Interviewer: The target is the sulfurtransferase-like selenium metabolism protein YedF, from a Planctomycetota bacterium.

Target sequence: MGSVWQAGPHSRSMSARGGSMKTVIVINQDSMGHGDPELGRKILTTFFTKAGAAFRELEAIVFFNSGVKCLTEGAPTLPPLSTLHEQGVDLIACGTCVDALGVREWISAGEIGSMDQILSEMERAEKVITI

Starting nanobody: QVQLVESGGGSVQAGGSLRLSCAASGTISDIDIGGWFRQAPGKEREGVAALYPSDSSTYYADSVKGRFTVSLDNAKNTVYLQMNSLKPEDTALYYCAAQELTRRGGGIVRSWAYWGQGTQVTVSA

Predicted structure:
């Protein structure tokens, strides 16, 4: 009959975070800091694990360059990012970056957005934190 | 809800071939992309091959391009992974998976939401 490999609709809850003071976090790589790559991945994972409690007004996390790999299946950062997403935090990966790095198909959380969308999020934010 | 069951794993010498099968059942309208992942002991799970059922477009990890082929048999609701010219580095637990797309806010949310149990592939030197 029909193929099981067809797209289907799903509904997900939206955040109730209104137009208060908003924080956007920018992630430019899949590691925190320079130096030891394994430590950098570990501390970035810890950062996302604690971000929901630490930032009460976190609206979105935007991802550039190798930072988009944080959203790929198998990444240690994916589970805590998925939790943030369920809590209403928007996760937006740079479309040019996912294509250039060949990871579009491996994305497993969030959405793939344009530079215009990402810049709009950053422009509207009261606070932008770059990691 | 989609259920995925892999089969076809086994042991083979380097240079050999194997064909993995992924039989799918359940709610048909939930799936946008089907594919294969693998995980070797002590390593992160990584994408191997993906296929868009709507137009049969295929995508591969660089490490398997030219050696692996993903395909779909719609009549059997089965995705295949043909693995040729196998190397010891291909030794891993291979998972069939399916990606779900949903609309949330102004964008489309992606998630590899459905997974099989895995089938072991072992390639000896």
């Amino acid at each position: 009959m029909g193929s099981v490999w067809q797209a289907g609709p799903h509904s997900r809850s939206m955040s109730a975070r209104g137009g208060s003071m908003k924080t956007v976090i920018v992630i430019n790589q899949d590691s925190m800091g320079h130096g030891d790559p394994e430590l950098g991945r570990k501390i970035l994972t810890t950062f996302f694990t604690k971000a929901g409690a630490a930032f009460r007004e976190l609206e979105a996390i935007v991802f550039f360059n190798s930072g988009v790999k944080c959203l790929t299946e198998g990444a240690p950062t994916l589970p805590p990012l998925s939790t943030l997403h369920e809590q209403g935090v928007d996760l937006i990966a740079c479309g040019t970056c996912v294509d250039a790095l060949g990871v579009r198909e491996w994305i497993s959380a969030g959405e793939i957005g344009s530079m215009d969308q990402i810049l709009s999020e950053m422009e509207r934010a009261e606070k932008v934190i770059t990691i | 809800q989609v259920q995925l069951v892999e089969s076809g794993g086994g042991s083979v010498q380097a240079g050999g071939s194997l064909r993995l099968s992924c039989a799918a059942s359940g709610t048909i309208s939930d799936i946008d992309i089907g594919g294969w992942f693998r995980q070797a002991p002590g390593k992160e799970r990584e994408g191997v091959a993906a296929l868009y059922p709507s137009d049969s477009s295929t995508y591969y990890a660089d490490s398997v391009k030219g050696r692996f082929t993903v395909s779909l048999d719609n009549a059997k609701n089965t995705v295949y992974l043909q693995m040729n010219s196998l190397k010891p580095e291909d030794t891993a637990l291979y998972y069939c998976a399916a990606q779900e797309l949903t609309r949330r806010g102004g964008g489309i949310v992606r998630s590899w939401a459905y997974w099989g149990q895995g089938t072991q592939v072992t390639v000896s030197a």

Designer: Every structure and binding outcome here is a prediction from a modeled interface, not a measurement.

Interviewer: Numbering sequentially along each chain, what does the binder edit I28Q do in CDR1?

Designer: I28 has no known partner, since the starting nanobody cannot be placed reliably on the target. The design underperforms in silico. With polar glutamine replacing a hydrophobic side chain, the placement stays uncertain, so no contact explains the drop.

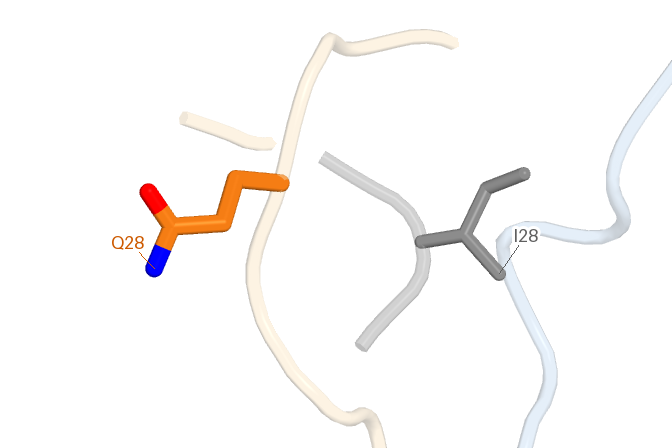
I28Q, with no target residue near enough to draw; close-ups show old side chains in gray, new ones in orange and target residues in blue. These views use one predicted model apiece and draw its polar contacts as dashes; the text goes by what most predictions agree on, which may be fewer bonds.

Interviewer: And the shorter amide, I28N?

Designer: From the same unplaced isoleucine, predicted affinity holds about level. No clear binding mode emerges, and the starting sequence remains the parent.

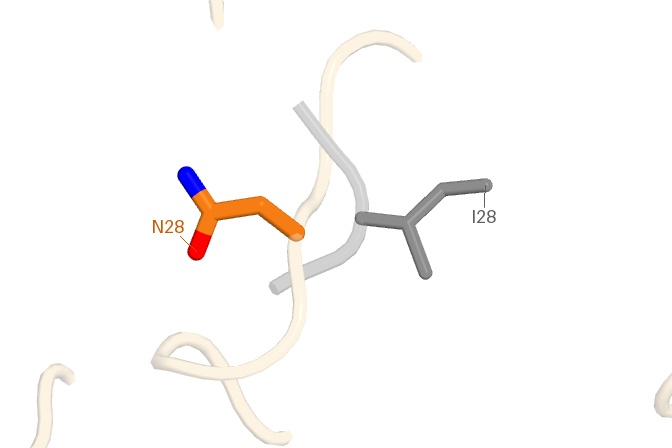
I28N, with no target residue in range.

Interviewer: What about G107I in CDR3?

Designer: The binder's G107 has no assignable contacts. Predicted affinity falls, and the complex is still unresolved. A branched side chain may restrict a loop that needs glycine's flexibility.

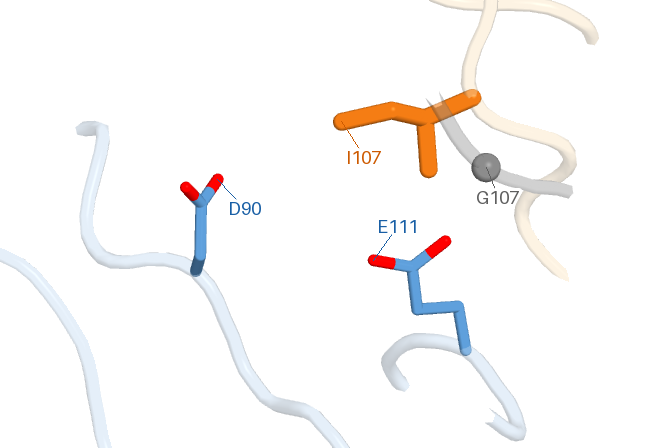
G107I with target D90 and E111.

Interviewer: How does I28V fare?

Designer: This trims the unplaced isoleucine by one carbon. It underperforms the parent in silico, again without a trustworthy pose. Valine and glutamine both lose while asparagine breaks even, so neither size nor polarity alone explains this position.

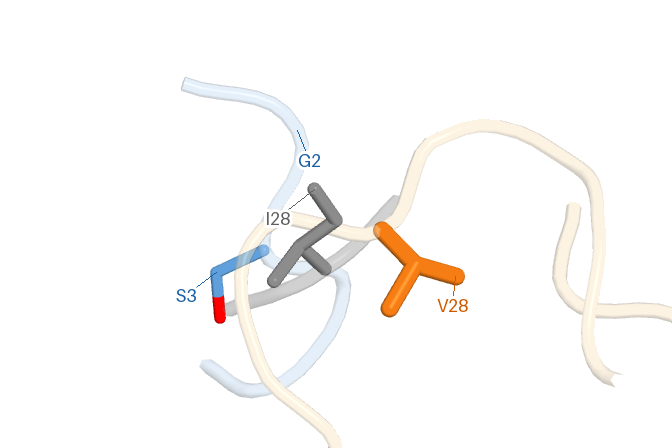
I28V with target G2 and S3.

Interviewer: Suppose I31L in CDR1 is paired with L101Y in CDR3?

Designer: Neither original residue has a defined partner. Together, the reshaped aliphatic side chain and the added aromatic ring lower predicted affinity. Docking remains ambiguous, and I can't separate their effects.

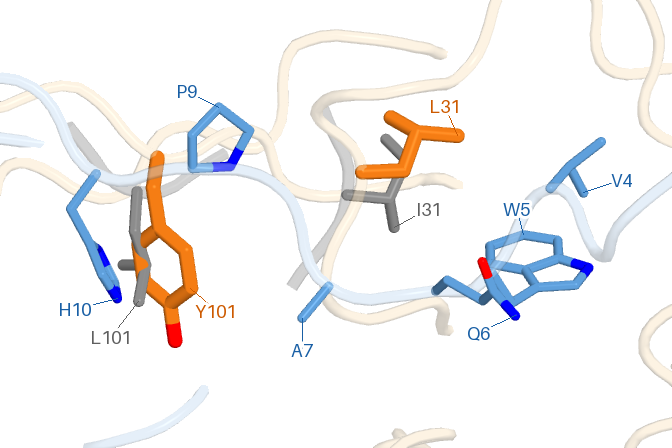
I31L and L101Y with target V4, W5, Q6, A7, P9 and H10.

Interviewer: And G105Y with Y114S?

Designer: These add a ring at one point in CDR3 and remove one at another, both without known contacts. The design underperforms in silico, with no settled interface to show why.

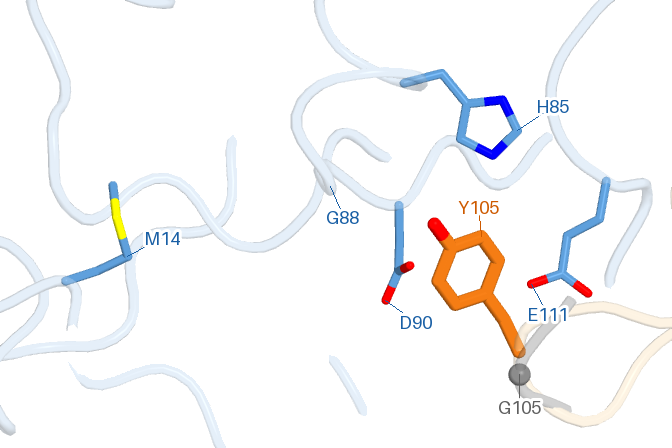
G105Y with target M14, H85, G88, D90 and E111.

Interviewer: What happens with V109Q?

Designer: What this CDR3 valine touches is unknown in the parent. Predicted affinity drops with the longer, polar side chain, whose own partners are just as uncertain.

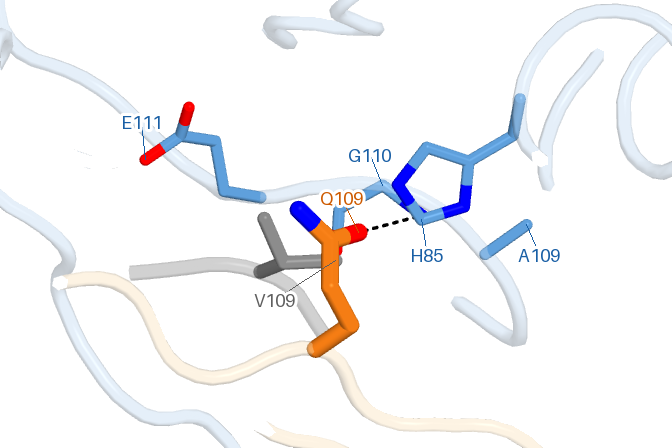
V109Q with target H85, A109, G110 and E111.

Interviewer: Back in CDR1, what about S29A?

Designer: S29 has no established contact either. Removing its hydroxyl gives a design that underperforms in silico, for no visible structural reason. The parent is still the starting sequence.

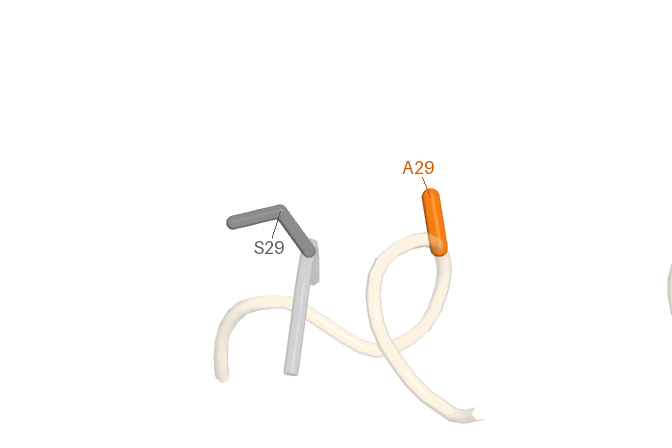
S29A, with no target residue nearby.

Interviewer: How about S111R in CDR3?

Designer: S111 likewise has no identifiable partner. Predicted affinity rises sharply, and this becomes the parent. The nanobody now takes a defined pose, though R111 itself only grazes target S108. That hardly explains so large a gain. Arginine may favor a useful CDR3 shape, or suit a patch bearing target E105 and E111, but both are guesses.

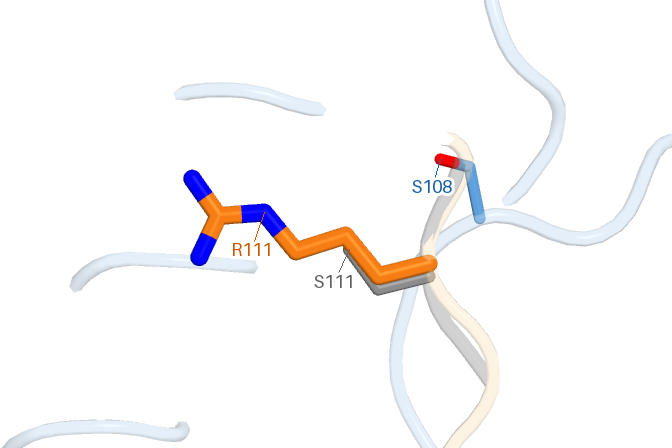
S111R with target S108.

Interviewer: What do Y52Q and Y59F do together in CDR2?

Designer: Both tyrosines rest against target E105, in a helix, and Y52 also hydrogen-bonds to it. The design underperforms by a wide margin in silico. F59 keeps its contact, but Q52 holds nothing steadily. Binder A50 loses E105, and binder R110 loses its backbone hydrogen bond to target G110. New contacts, from binder I33 to target E105 and binder E44 to target P76, don't compensate. Losing Y52's ring and hydroxyl is the likelier cause, though neither edit appears alone.

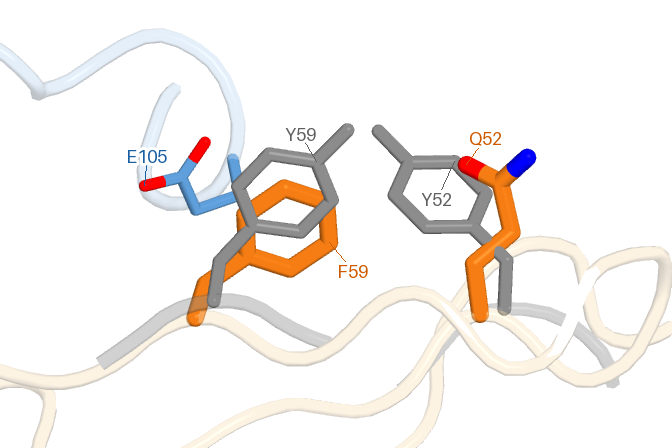
Y52Q and Y59F with target E105.

Interviewer: And E100I?

Designer: This CDR3 glutamate makes no lasting contact with the target. Predicted affinity falls. Isoleucine finds no partner either, yet the pose shifts, so the acid may help shape the loop indirectly.

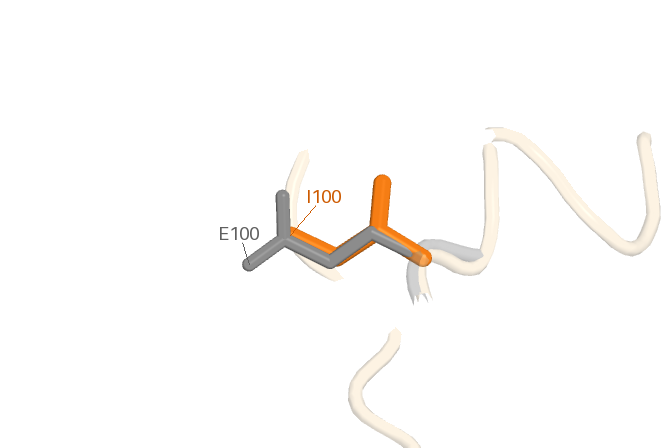
E100I, with no target residue within reach.

Interviewer: What about the binder's R104Q?

Designer: That CDR3 arginine only brushes target H85, in another helix. The design underperforms in silico. Glutamine has no stable contact, and the nanobody repositions. Arginine's reach or charge probably matters more than its light touch suggests.

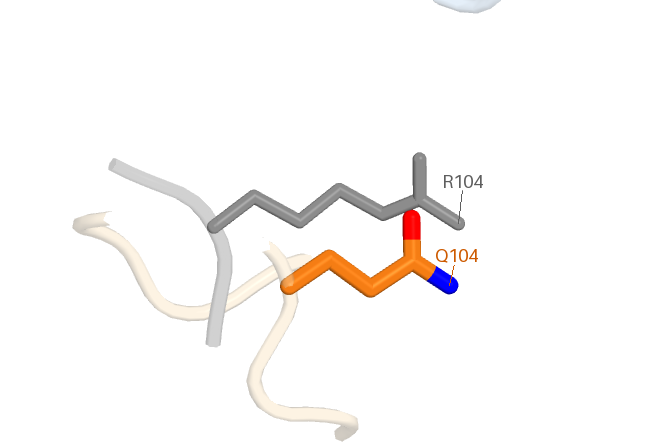
Binder R104Q, with no target residue close by.

Interviewer: How do I108L and V109T fare as a pair?

Designer: In the parent's CDR3, I108 lightly touches target G110 and E111, while V109 sits against target H85. The pair outperforms in silico and is carried forward. L108 keeps the same faint contacts, T109 meets both H85 and G110, and binder I33 now reaches target E105. Threonine keeps valine's compact branching and adds a hydroxyl, which may suit a spot between histidine and backbone. Glutamine's earlier loss could reflect its length, although that was a different parent. Neither edit can take sole credit.

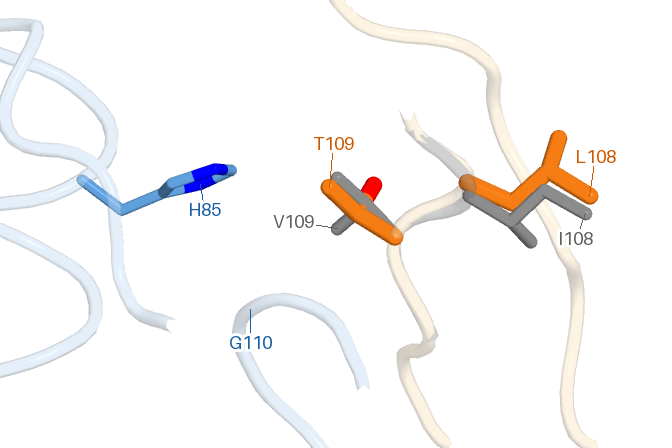
I108L and V109T with target H85 and G110.

Interviewer: What does R110P do?

Designer: Binder R110 lies against target I107 and I112, and forms backbone hydrogen bonds with target A109 and G110. It also sits near the like charge of the target's R104. Predicted affinity plunges, and the defined pose disappears. Proline removes that possible repulsion, but it has no backbone NH to donate and constrains the chain, which probably breaks the pairing. The long side chain's packing goes too.

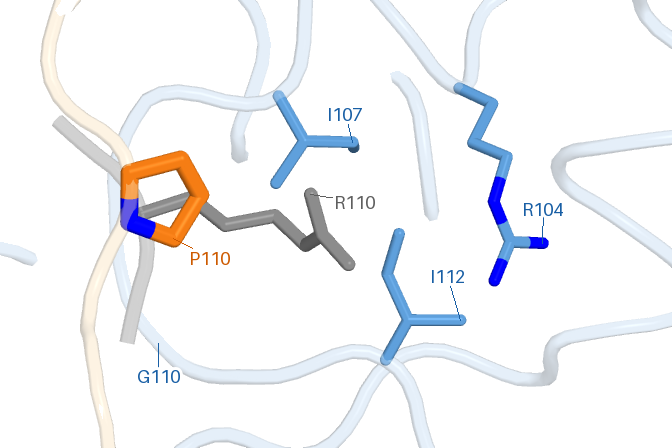
R110P with target R104, I107, G110 and I112.

Interviewer: And G34L in CDR1?

Designer: G34 has no persistent target contact. Predicted affinity rises, making this the new parent. L34 has none either, so the contacts offer no explanation. Leucine might fill space within the nanobody or steady its loops.

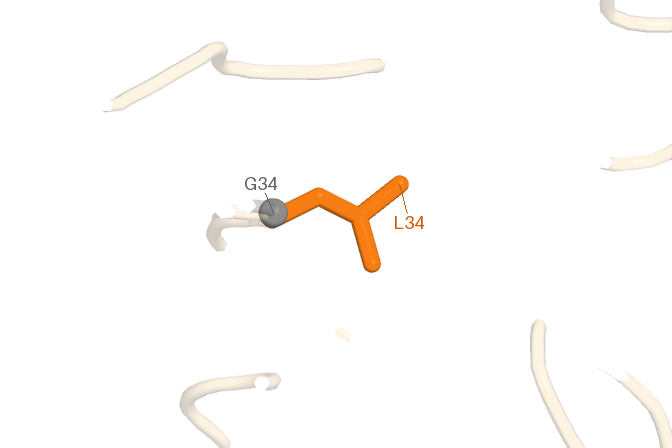
G34L, with no target residue near enough to show.

Interviewer: With L34 in place, what does R110P do?

Designer: R110 still nestles against target I107 and I112, near target R104, with its backbone bonded to A109 and G110. The design heavily underperforms in silico and cannot be docked with confidence. The same loss of backbone pairing and packing seems likely, so the parent keeps arginine.

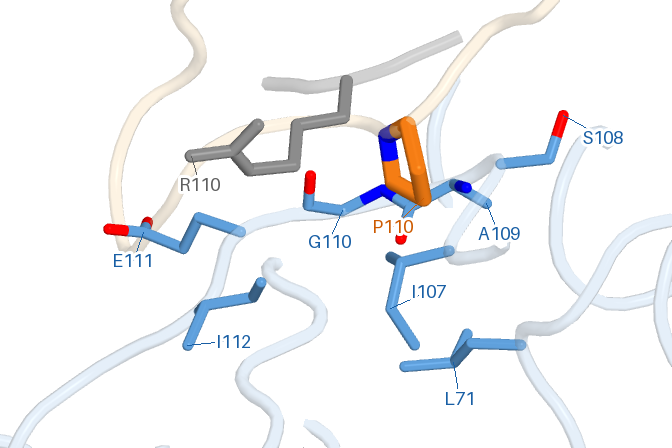
R110P with target L71, I107, S108, A109, G110, E111 and I112.

Interviewer: Which design comes out best overall?

Designer: The one carrying G34L, I108L, V109T and S111R. Its predicted affinity is far above the start, and its modeled interface is confident.

Final sequence: QVQLVESGGGSVQAGGSLRLSCAASGTISDIDILGWFRQAPGKEREGVAALYPSDSSTYYADSVKGRFTVSLDNAKNTVYLQMNSLKPEDTALYYCAAQELTRRGGGLTRRWAYWGQGTQVTVSA

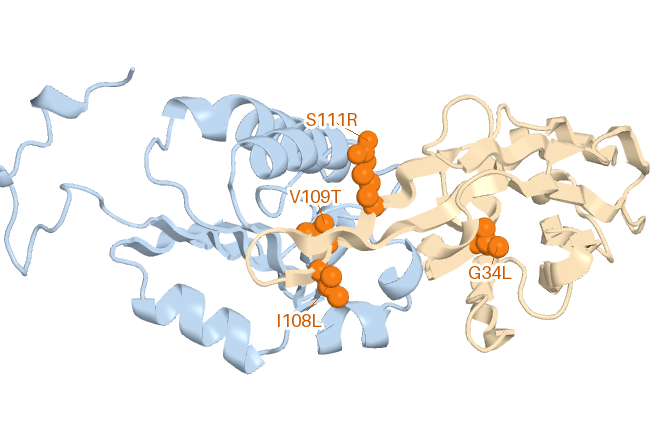
The final complex, with the target pale blue, the binder pale orange and side chains that differ from the start as orange spheres.

Interviewer: So what does this target want from a binder?

Designer: The predictions favor a binder that covers target E105 and W106 and follows the adjoining loop to I112. Around E105, they favor aromatics at binder 52 and 59, with a hydrogen-bond donor on Y52, and the aliphatic I33 and A50 alongside. Binder W112 contacts target W106 and S108 and hydrogen-bonds to S108 and the backbone of E105, while binder Q99 bonds to the backbone of target I107.

Position 110 appears to need a backbone free to pair with target A109 and G110, plus a side chain that can lie along I107 and I112. At target H85, the models favor a compact binder residue such as T109 and the long binder R104, which hydrogen-bonds to that histidine in the final design.

The framework contributes too, though no edit tests it. Binder E44 and R45 form salt bridges with target R41 and E73, respectively. Binder F37 and W115 also contact E73, and F37 touches target W106.

Finally, the predictions favor binder R111, L34 and E100 despite little or no direct contact. They argue against proline at 110, glutamine at 104, and replacing both CDR2 tyrosines at once.